User: The target is RutC, an aminoacrylate peracid reductase from Pseudomonadota: MSSAIVRHETPHSMKEAWAREFSEAIEIPAGAKCIVLSGVGALPSNFDAEPHTVAHFGDTRAQTKSVLDQITEILGSKGYTLGDVVAVQAIFVGDPAHNGKPDYEGFSSVYLDYFGSKTQPNLPTRTRSQVVGLVEPGWLVEITVTAAKTA

The starting design is an 84-residue minibinder: GLSPAAREAFREFGRAFVRFFKSGKSEAATRELIEAAERLLAELDTRRFPELAELLEAFLRKIKAPGGPNAVTFRDWRAFLRHY

Modelled complex:
């Protein structure tokens, strides 16, 4: 019987670079401690811009960094680390600067500093979806995570 | 809302908060943040905005205490943003 979190890699037959950015599946053993976060959006970073605009919060790179830094803080305050994250759900809106498409590349470039890096090698499962709007009009991305760890 | 002067002081406070986190809570950025908070409090009509005034006063006590800058979190920043 496994008493550990087991992270299953994506099949090596998947040759796309993005296939190495998440786990195929993660098994959570009985008795593990779990926490699910509410969705997190960026904090403002540009006070020369009008409130409630993309410019006020920054581009997808800046917003993703803001969100993941906040998630790190929330998890830390409750006894978890990014290494405990088992699921990432990222929800996007179309980015006017990218012809109305989500800036998935901008997201990925930052995400990889937090997941699958030398300092944090653990890969969560991952879902990325586009929606028509988020509760804050200036947000380009909102992220929720689930974390789990054994005692 | 806030007077034009108080709103501009809030924007300066916001810029100082961003620099504070980006710098890793450096001593210089901490001083700038304290000064921006004091300027916002000085510009604020505290009778019209008593909650924001109380937050600023509590924040100044917190950040000026020994080890205080390291205790300032994104939660503190979110609390202020509700008033912007």

Where do they meet?

Advisor: The target offers a loop stretch with nonpolar L43, P44, F47 and P51 and acidic D48, plus a polar helical surface bearing D69, Q70 and E73. The binder faces the loop with helix 1 and reaches both regions with helix 4. All structures and binding effects here are computed, not measured in a laboratory.

User: What does R15F do in the binder's helix 1?

Advisor: It ranks far lower. R15 forms a salt bridge with target D48, leans against F47 and hydrogen-bonds to its backbone. Phenylalanine can supply neither polar interaction, which may explain why the variant has no reliable predicted pose.

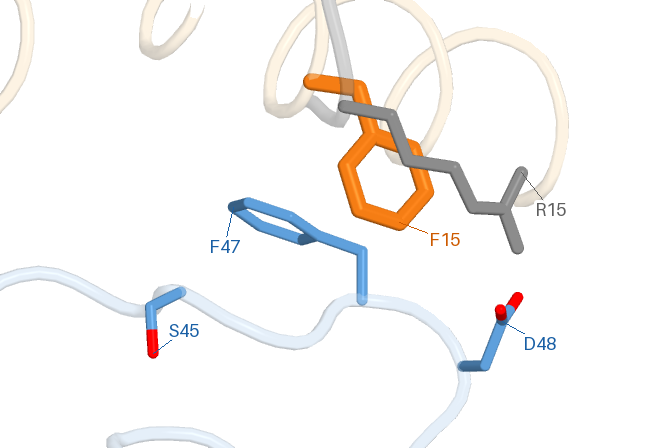
R15F near target S45, F47 and D48, with the old side chain gray, the new one orange and target residues blue. Each close-up shows one of several predicted models, with close polar atoms joined by dashes; some don't hold up in repeat predictions, and the text doesn't count them.

User: And Y84H, at the binder's C-terminus?

Advisor: The ranking is about level, so the starting design remains the incumbent. Histidine rests against target F47 and P51 as tyrosine does, suggesting that either flat ring suits this patch.

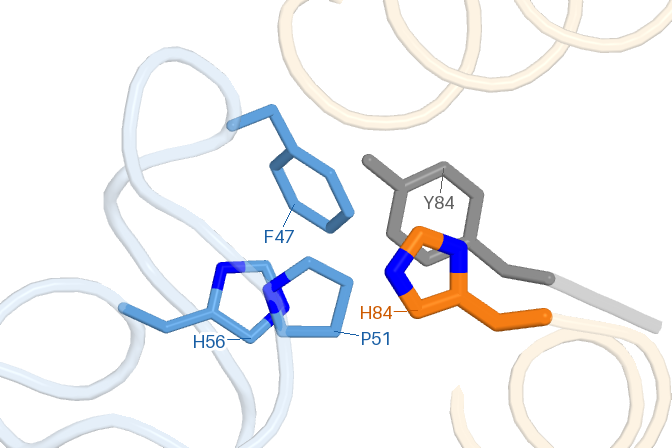
Y84H beside target F47, P51 and H56.

User: What about R15E/R75F, in helices 1 and 4?

Advisor: Predicted affinity decreases sharply, and the pose becomes uncertain. Glutamate would put a negative charge beside target D48, plausibly turning attraction into repulsion. Replacing R75 removes a like charge near target K78, but the edits' effects cannot be separated.

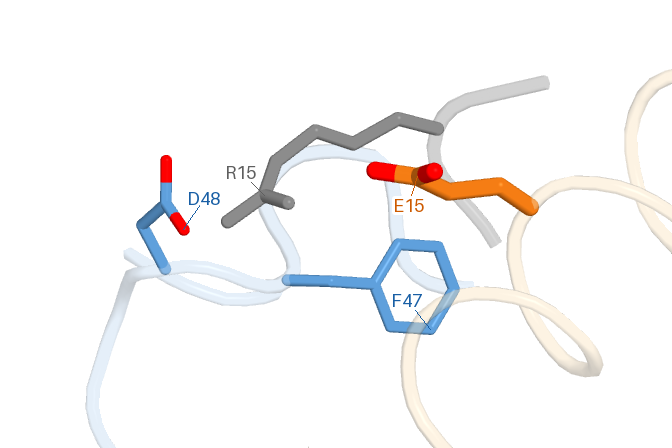
R15E beside target F47 and D48.

User: How does G14V/R15K fare in helix 1?

Advisor: The calculation strongly disfavors it and finds no dependable pose. Lysine keeps the charge but lacks arginine's broad hydrogen-bonding group, while valine adds bulk where G14 just brushes target F47. Either could be responsible.

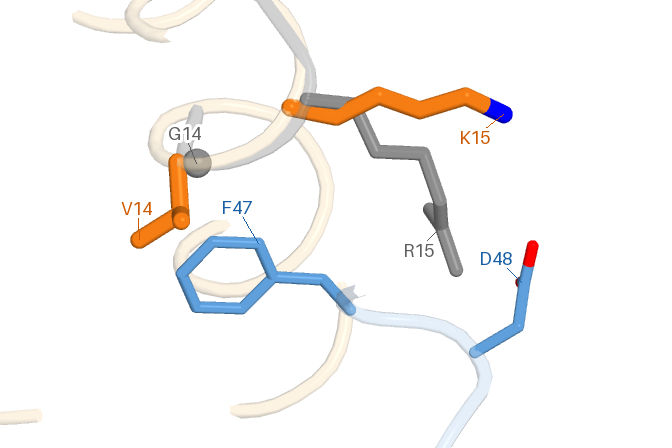
G14V/R15K laid onto the earlier pose, near target F47 and D48.

User: What happens with T73H, in the loop before helix 4?

Advisor: It is predicted to bind much more weakly. Binder T73 sits against target E73. A larger ring may not fit there, although without a trustworthy pose that remains a guess.

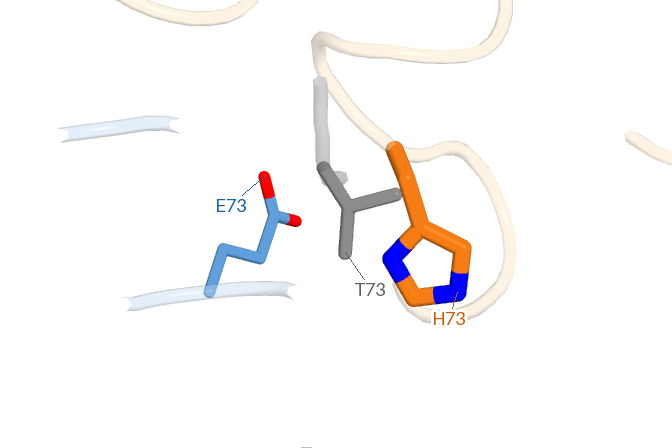
T73H beside target E73.

User: What about Y84M at the terminus?

Advisor: This ranks lower. Tyrosine's contacts with target F47 and P51 disappear, and methionine finds no lasting replacement. A flexible chain seems a poor substitute for a ring.

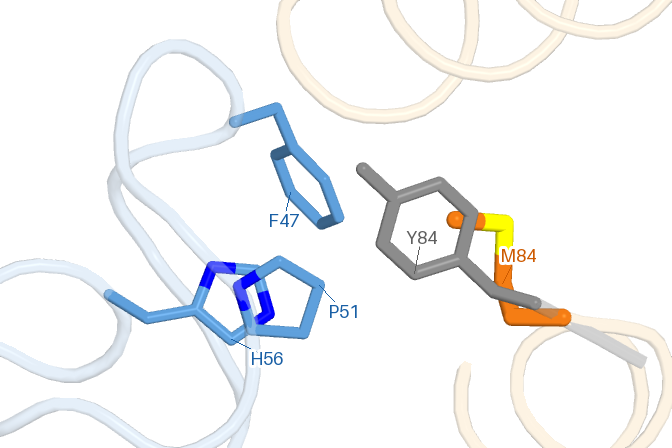
Y84M near target F47, P51 and H56.

User: And Y84V?

Advisor: Predicted affinity decreases steeply, with no well-defined pose. Valine is probably too short to span target F47 and P51. Together with histidine and methionine, it suggests that shape matters more than hydrophobicity here.

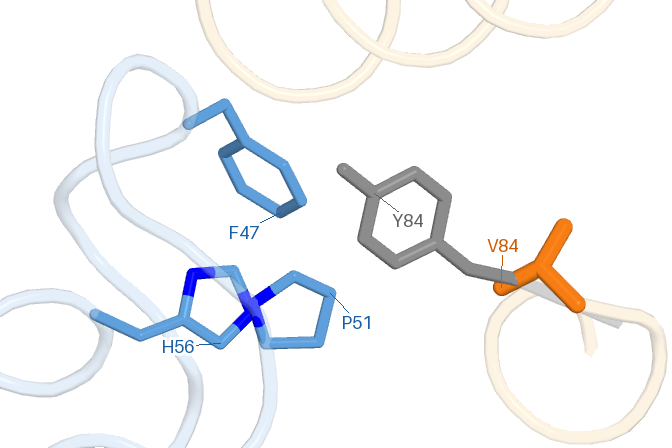
Y84V laid onto the earlier pose, near target F47, P51 and H56.

User: What does L81V do in helix 4?

Advisor: It is predicted to boost binding and joins the incumbent. Leucine touches target P44 and F47, whereas valine keeps only P44. Binder R75 also gains a backbone hydrogen bond to target E73, so a compact side chain may let the helix settle more comfortably.

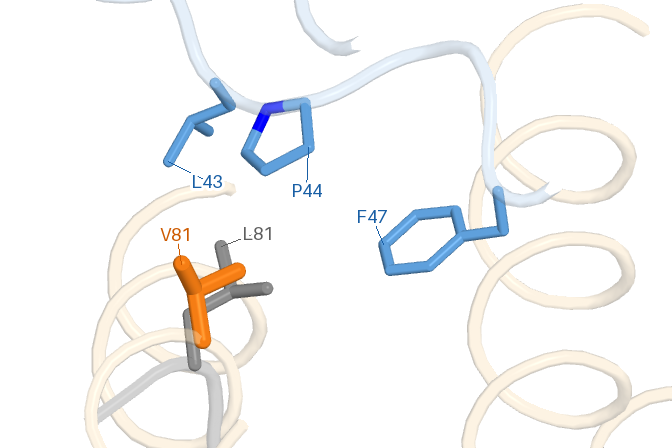
L81V near target L43, P44 and F47.

User: And W77M, a turn earlier in that helix?

Advisor: The variant ranks higher, so the incumbent now carries W77M/L81V. Both side chains lie against target L43 and F47, leaving the gain unexplained by contacts alone. Flexible methionine may fit these nonpolar neighbors better than rigid tryptophan.

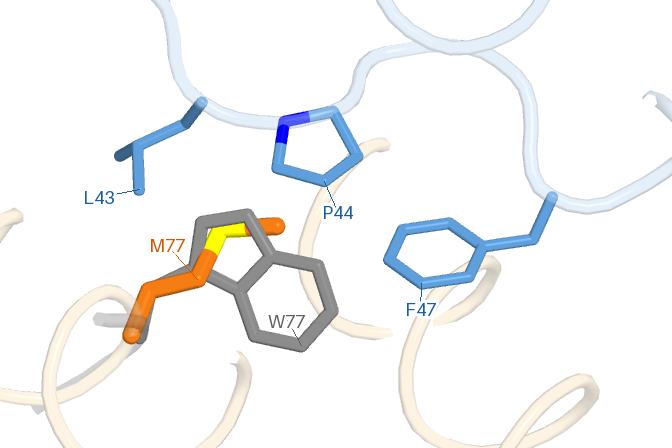
W77M near target L43, P44 and F47.

User: How about R11F/V81M, in helices 1 and 4?

Advisor: Predicted affinity hardly moves, and the incumbent stays. Position 11 trades a glancing touch on target F47 for contact with P51, while M81 reaches F47 as well as P44. Binder R15 and Y84 gain hydrogen bonds to the target's F47 backbone and H56, respectively. Added contacts need not improve the ranking.

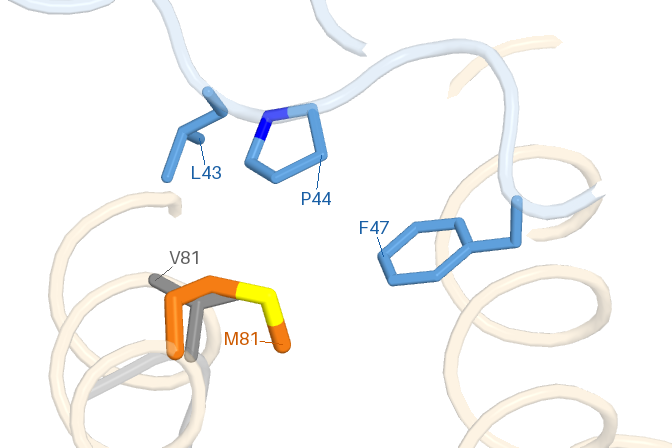
V81M near target L43, P44 and F47.

User: What does R78H do in helix 4?

Advisor: It is predicted to diminish binding. Histidine preserves the contact with target L43 but loses arginine's hydrogen bond to Q70, probably because it has less reach.

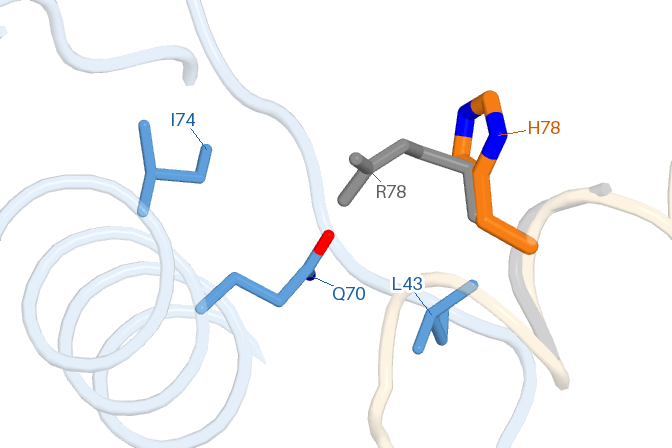
R78H near target L43, Q70 and I74.

User: And its helix neighbor, R75I?

Advisor: The calculation disfavors it. The backbone hydrogen bond to target E73 gives way to a faint contact, and binder R78 loses its bond to target Q70. Isoleucine, branched close to the backbone, may shift this end of the helix.

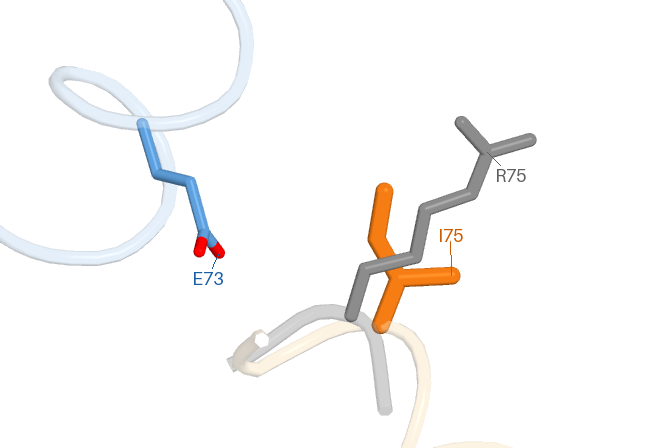
R75I beside target E73.

User: What about G14M/R78I, in helices 1 and 4?

Advisor: It ranks about even with the incumbent and is not kept. I78 still meets target L43, but the hydrogen bonds from position 78 to target Q70 and position 75 to target E73 vanish. Meanwhile, binder M14 and R11 settle against target F47. Nonpolar gains may offset polar losses, though neither edit is isolated.

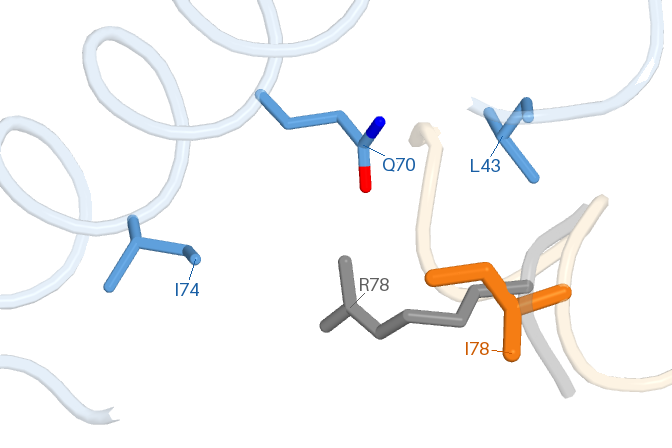
R78I near target L43, Q70 and I74.

User: How does L52Q fare in helix 3?

Advisor: The calculation is essentially indifferent, so the incumbent stands. Neither leucine nor polar glutamine contacts the target consistently. Binder V81 picks up target F47, without evident benefit.

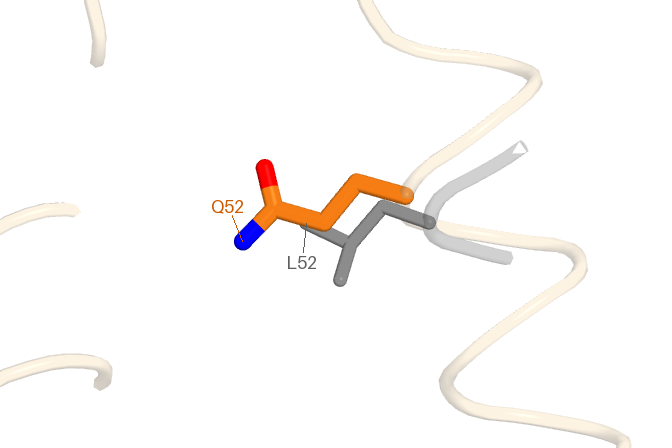
L52Q, with no target residue close enough to be drawn.

User: What about R11Y in helix 1?

Advisor: Predicted affinity decreases. Arginine grazes target F47, and tyrosine only skims F47 and P51, so the ring buys little packing. Binder R78 gains a hydrogen bond to the backbone of target G41, and the contacts do not explain the decline.

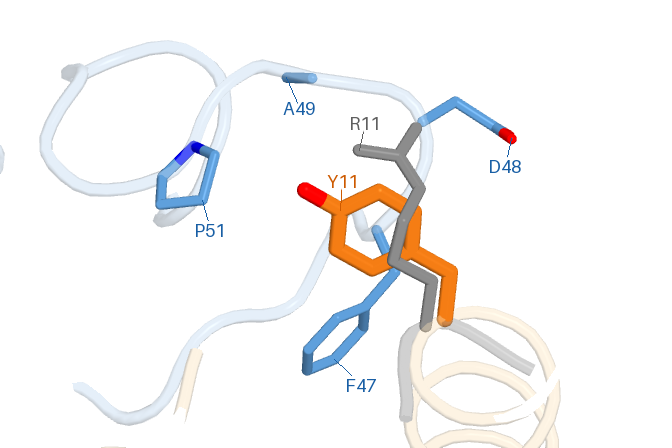
R11Y near target F47, D48, A49 and P51.

User: And R7Y/R11I, both in helix 1?

Advisor: The pair ranks lower. Position 7 remains only lightly in touch with target P51, while I11 meets F47 more fully. Removing positive charges near an acidic loop might hurt, but the variant containing R11F holds level, so the cause is unclear.

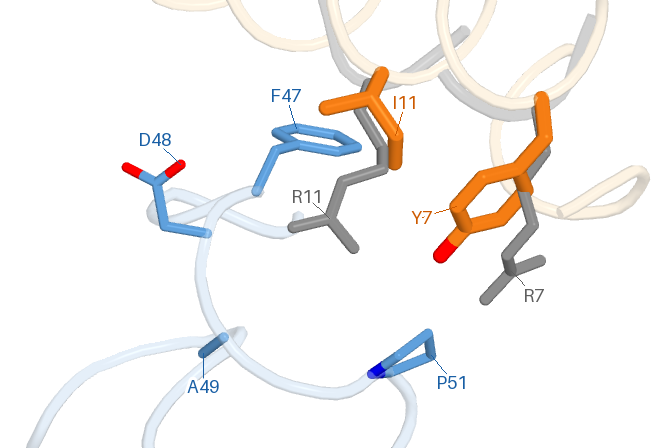
R7Y/R11I near target F47, D48, A49 and P51.

User: What does V81W do in helix 4?

Advisor: It is predicted to bind more weakly. Tryptophan extends beyond valine's contact with target P44 to reach F47 and H56. Despite that wider coverage, its bulky ring may crowd the interface.

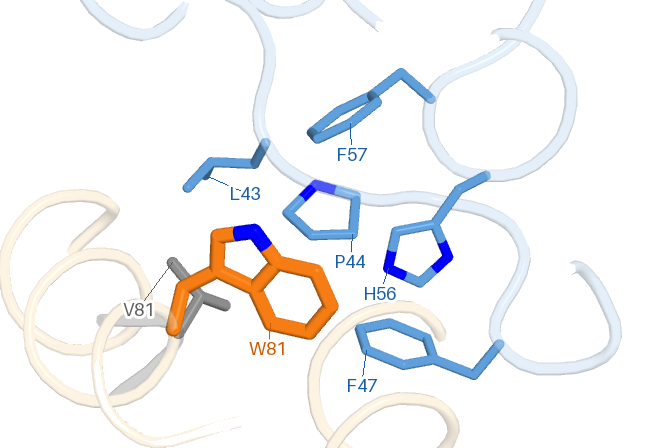
V81W among target L43, P44, F47, H56 and F57.

User: And V81I?

Advisor: Predicted affinity is about unchanged, and valine stays. Isoleucine keeps target P44 and adds F47. It shares valine's branching near the backbone, which may explain why it holds level although the similarly sized leucine ranks below valine.

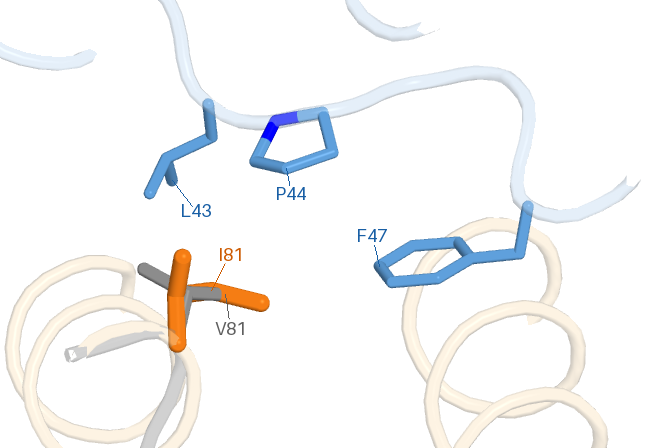
V81I near target L43, P44 and F47.

User: How does F74R/R75A fare in helix 4?

Advisor: The calculation favors it, and it becomes the incumbent. R74 retains phenylalanine's contacts with target L43, D69, Q70 and E73, including the backbone hydrogen bond to E73, and adds salt bridges to D69 and E73. A75 loses its predecessor's backbone bond and only brushes target E73. Matching the acidic surface is a plausible reason for the gain, but neither edit is tested alone.

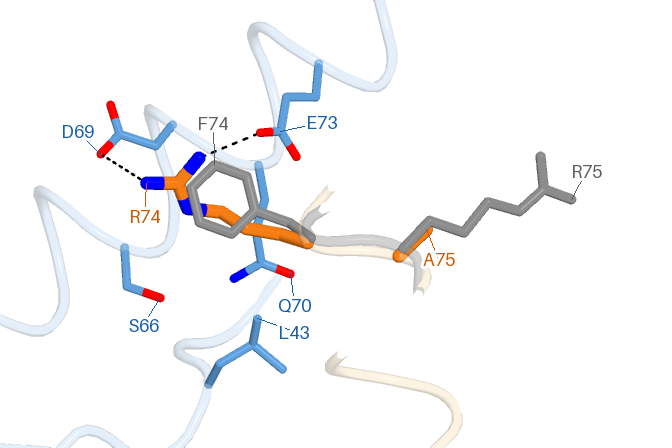
F74R/R75A near target L43, S66, D69, Q70 and E73.

User: Which design is best overall?

Advisor: The one carrying F74R/R75A/W77M/L81V, which ranks far higher than the start and has a confidently predicted interface: GLSPAAREAFREFGRAFVRFFKSGKSEAATRELIEAAERLLAELDTRRFPELAELLEAFLRKIKAPGGPNAVTRADMRAFVRHY

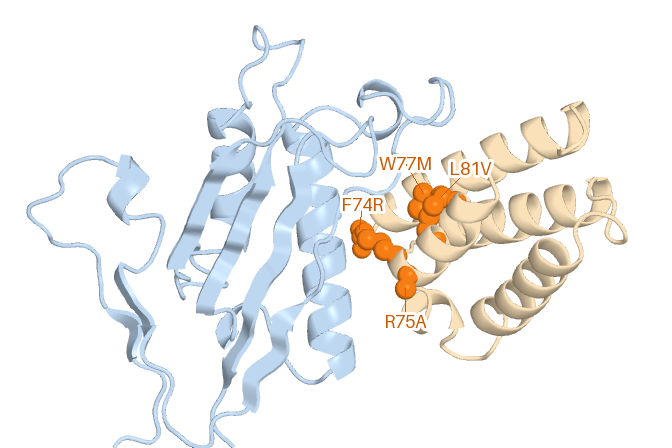
The final complex, with the target pale blue, the binder pale orange and side chains that differ from the start as orange spheres.

User: What does this target want from a binder?

Advisor: The predictions favor a nonpolar center flanked by positive charges. Over the target's L43, P44 and F47, they prefer methionine at binder position 77 and compact valine or isoleucine at 81. Binder V18 stays against target S45 and F47, and a ring at 84, tyrosine or histidine, covers F47 and P51.

Around that center, they favor binder R15 paired with target D48, R78 reaching target Q70, and R74, accompanied by A75, facing target D69 and E73. Small T73 is also worth retaining beside target E73.

The calculation argues against replacing R15, shortening R78 to histidine, or putting methionine or valine at 84. It also disfavors histidine at 73, isoleucine at 75, tryptophan at 81 and tyrosine at 11. Across these steps, suitable shape and charge appear to matter more than simply touching more of the target.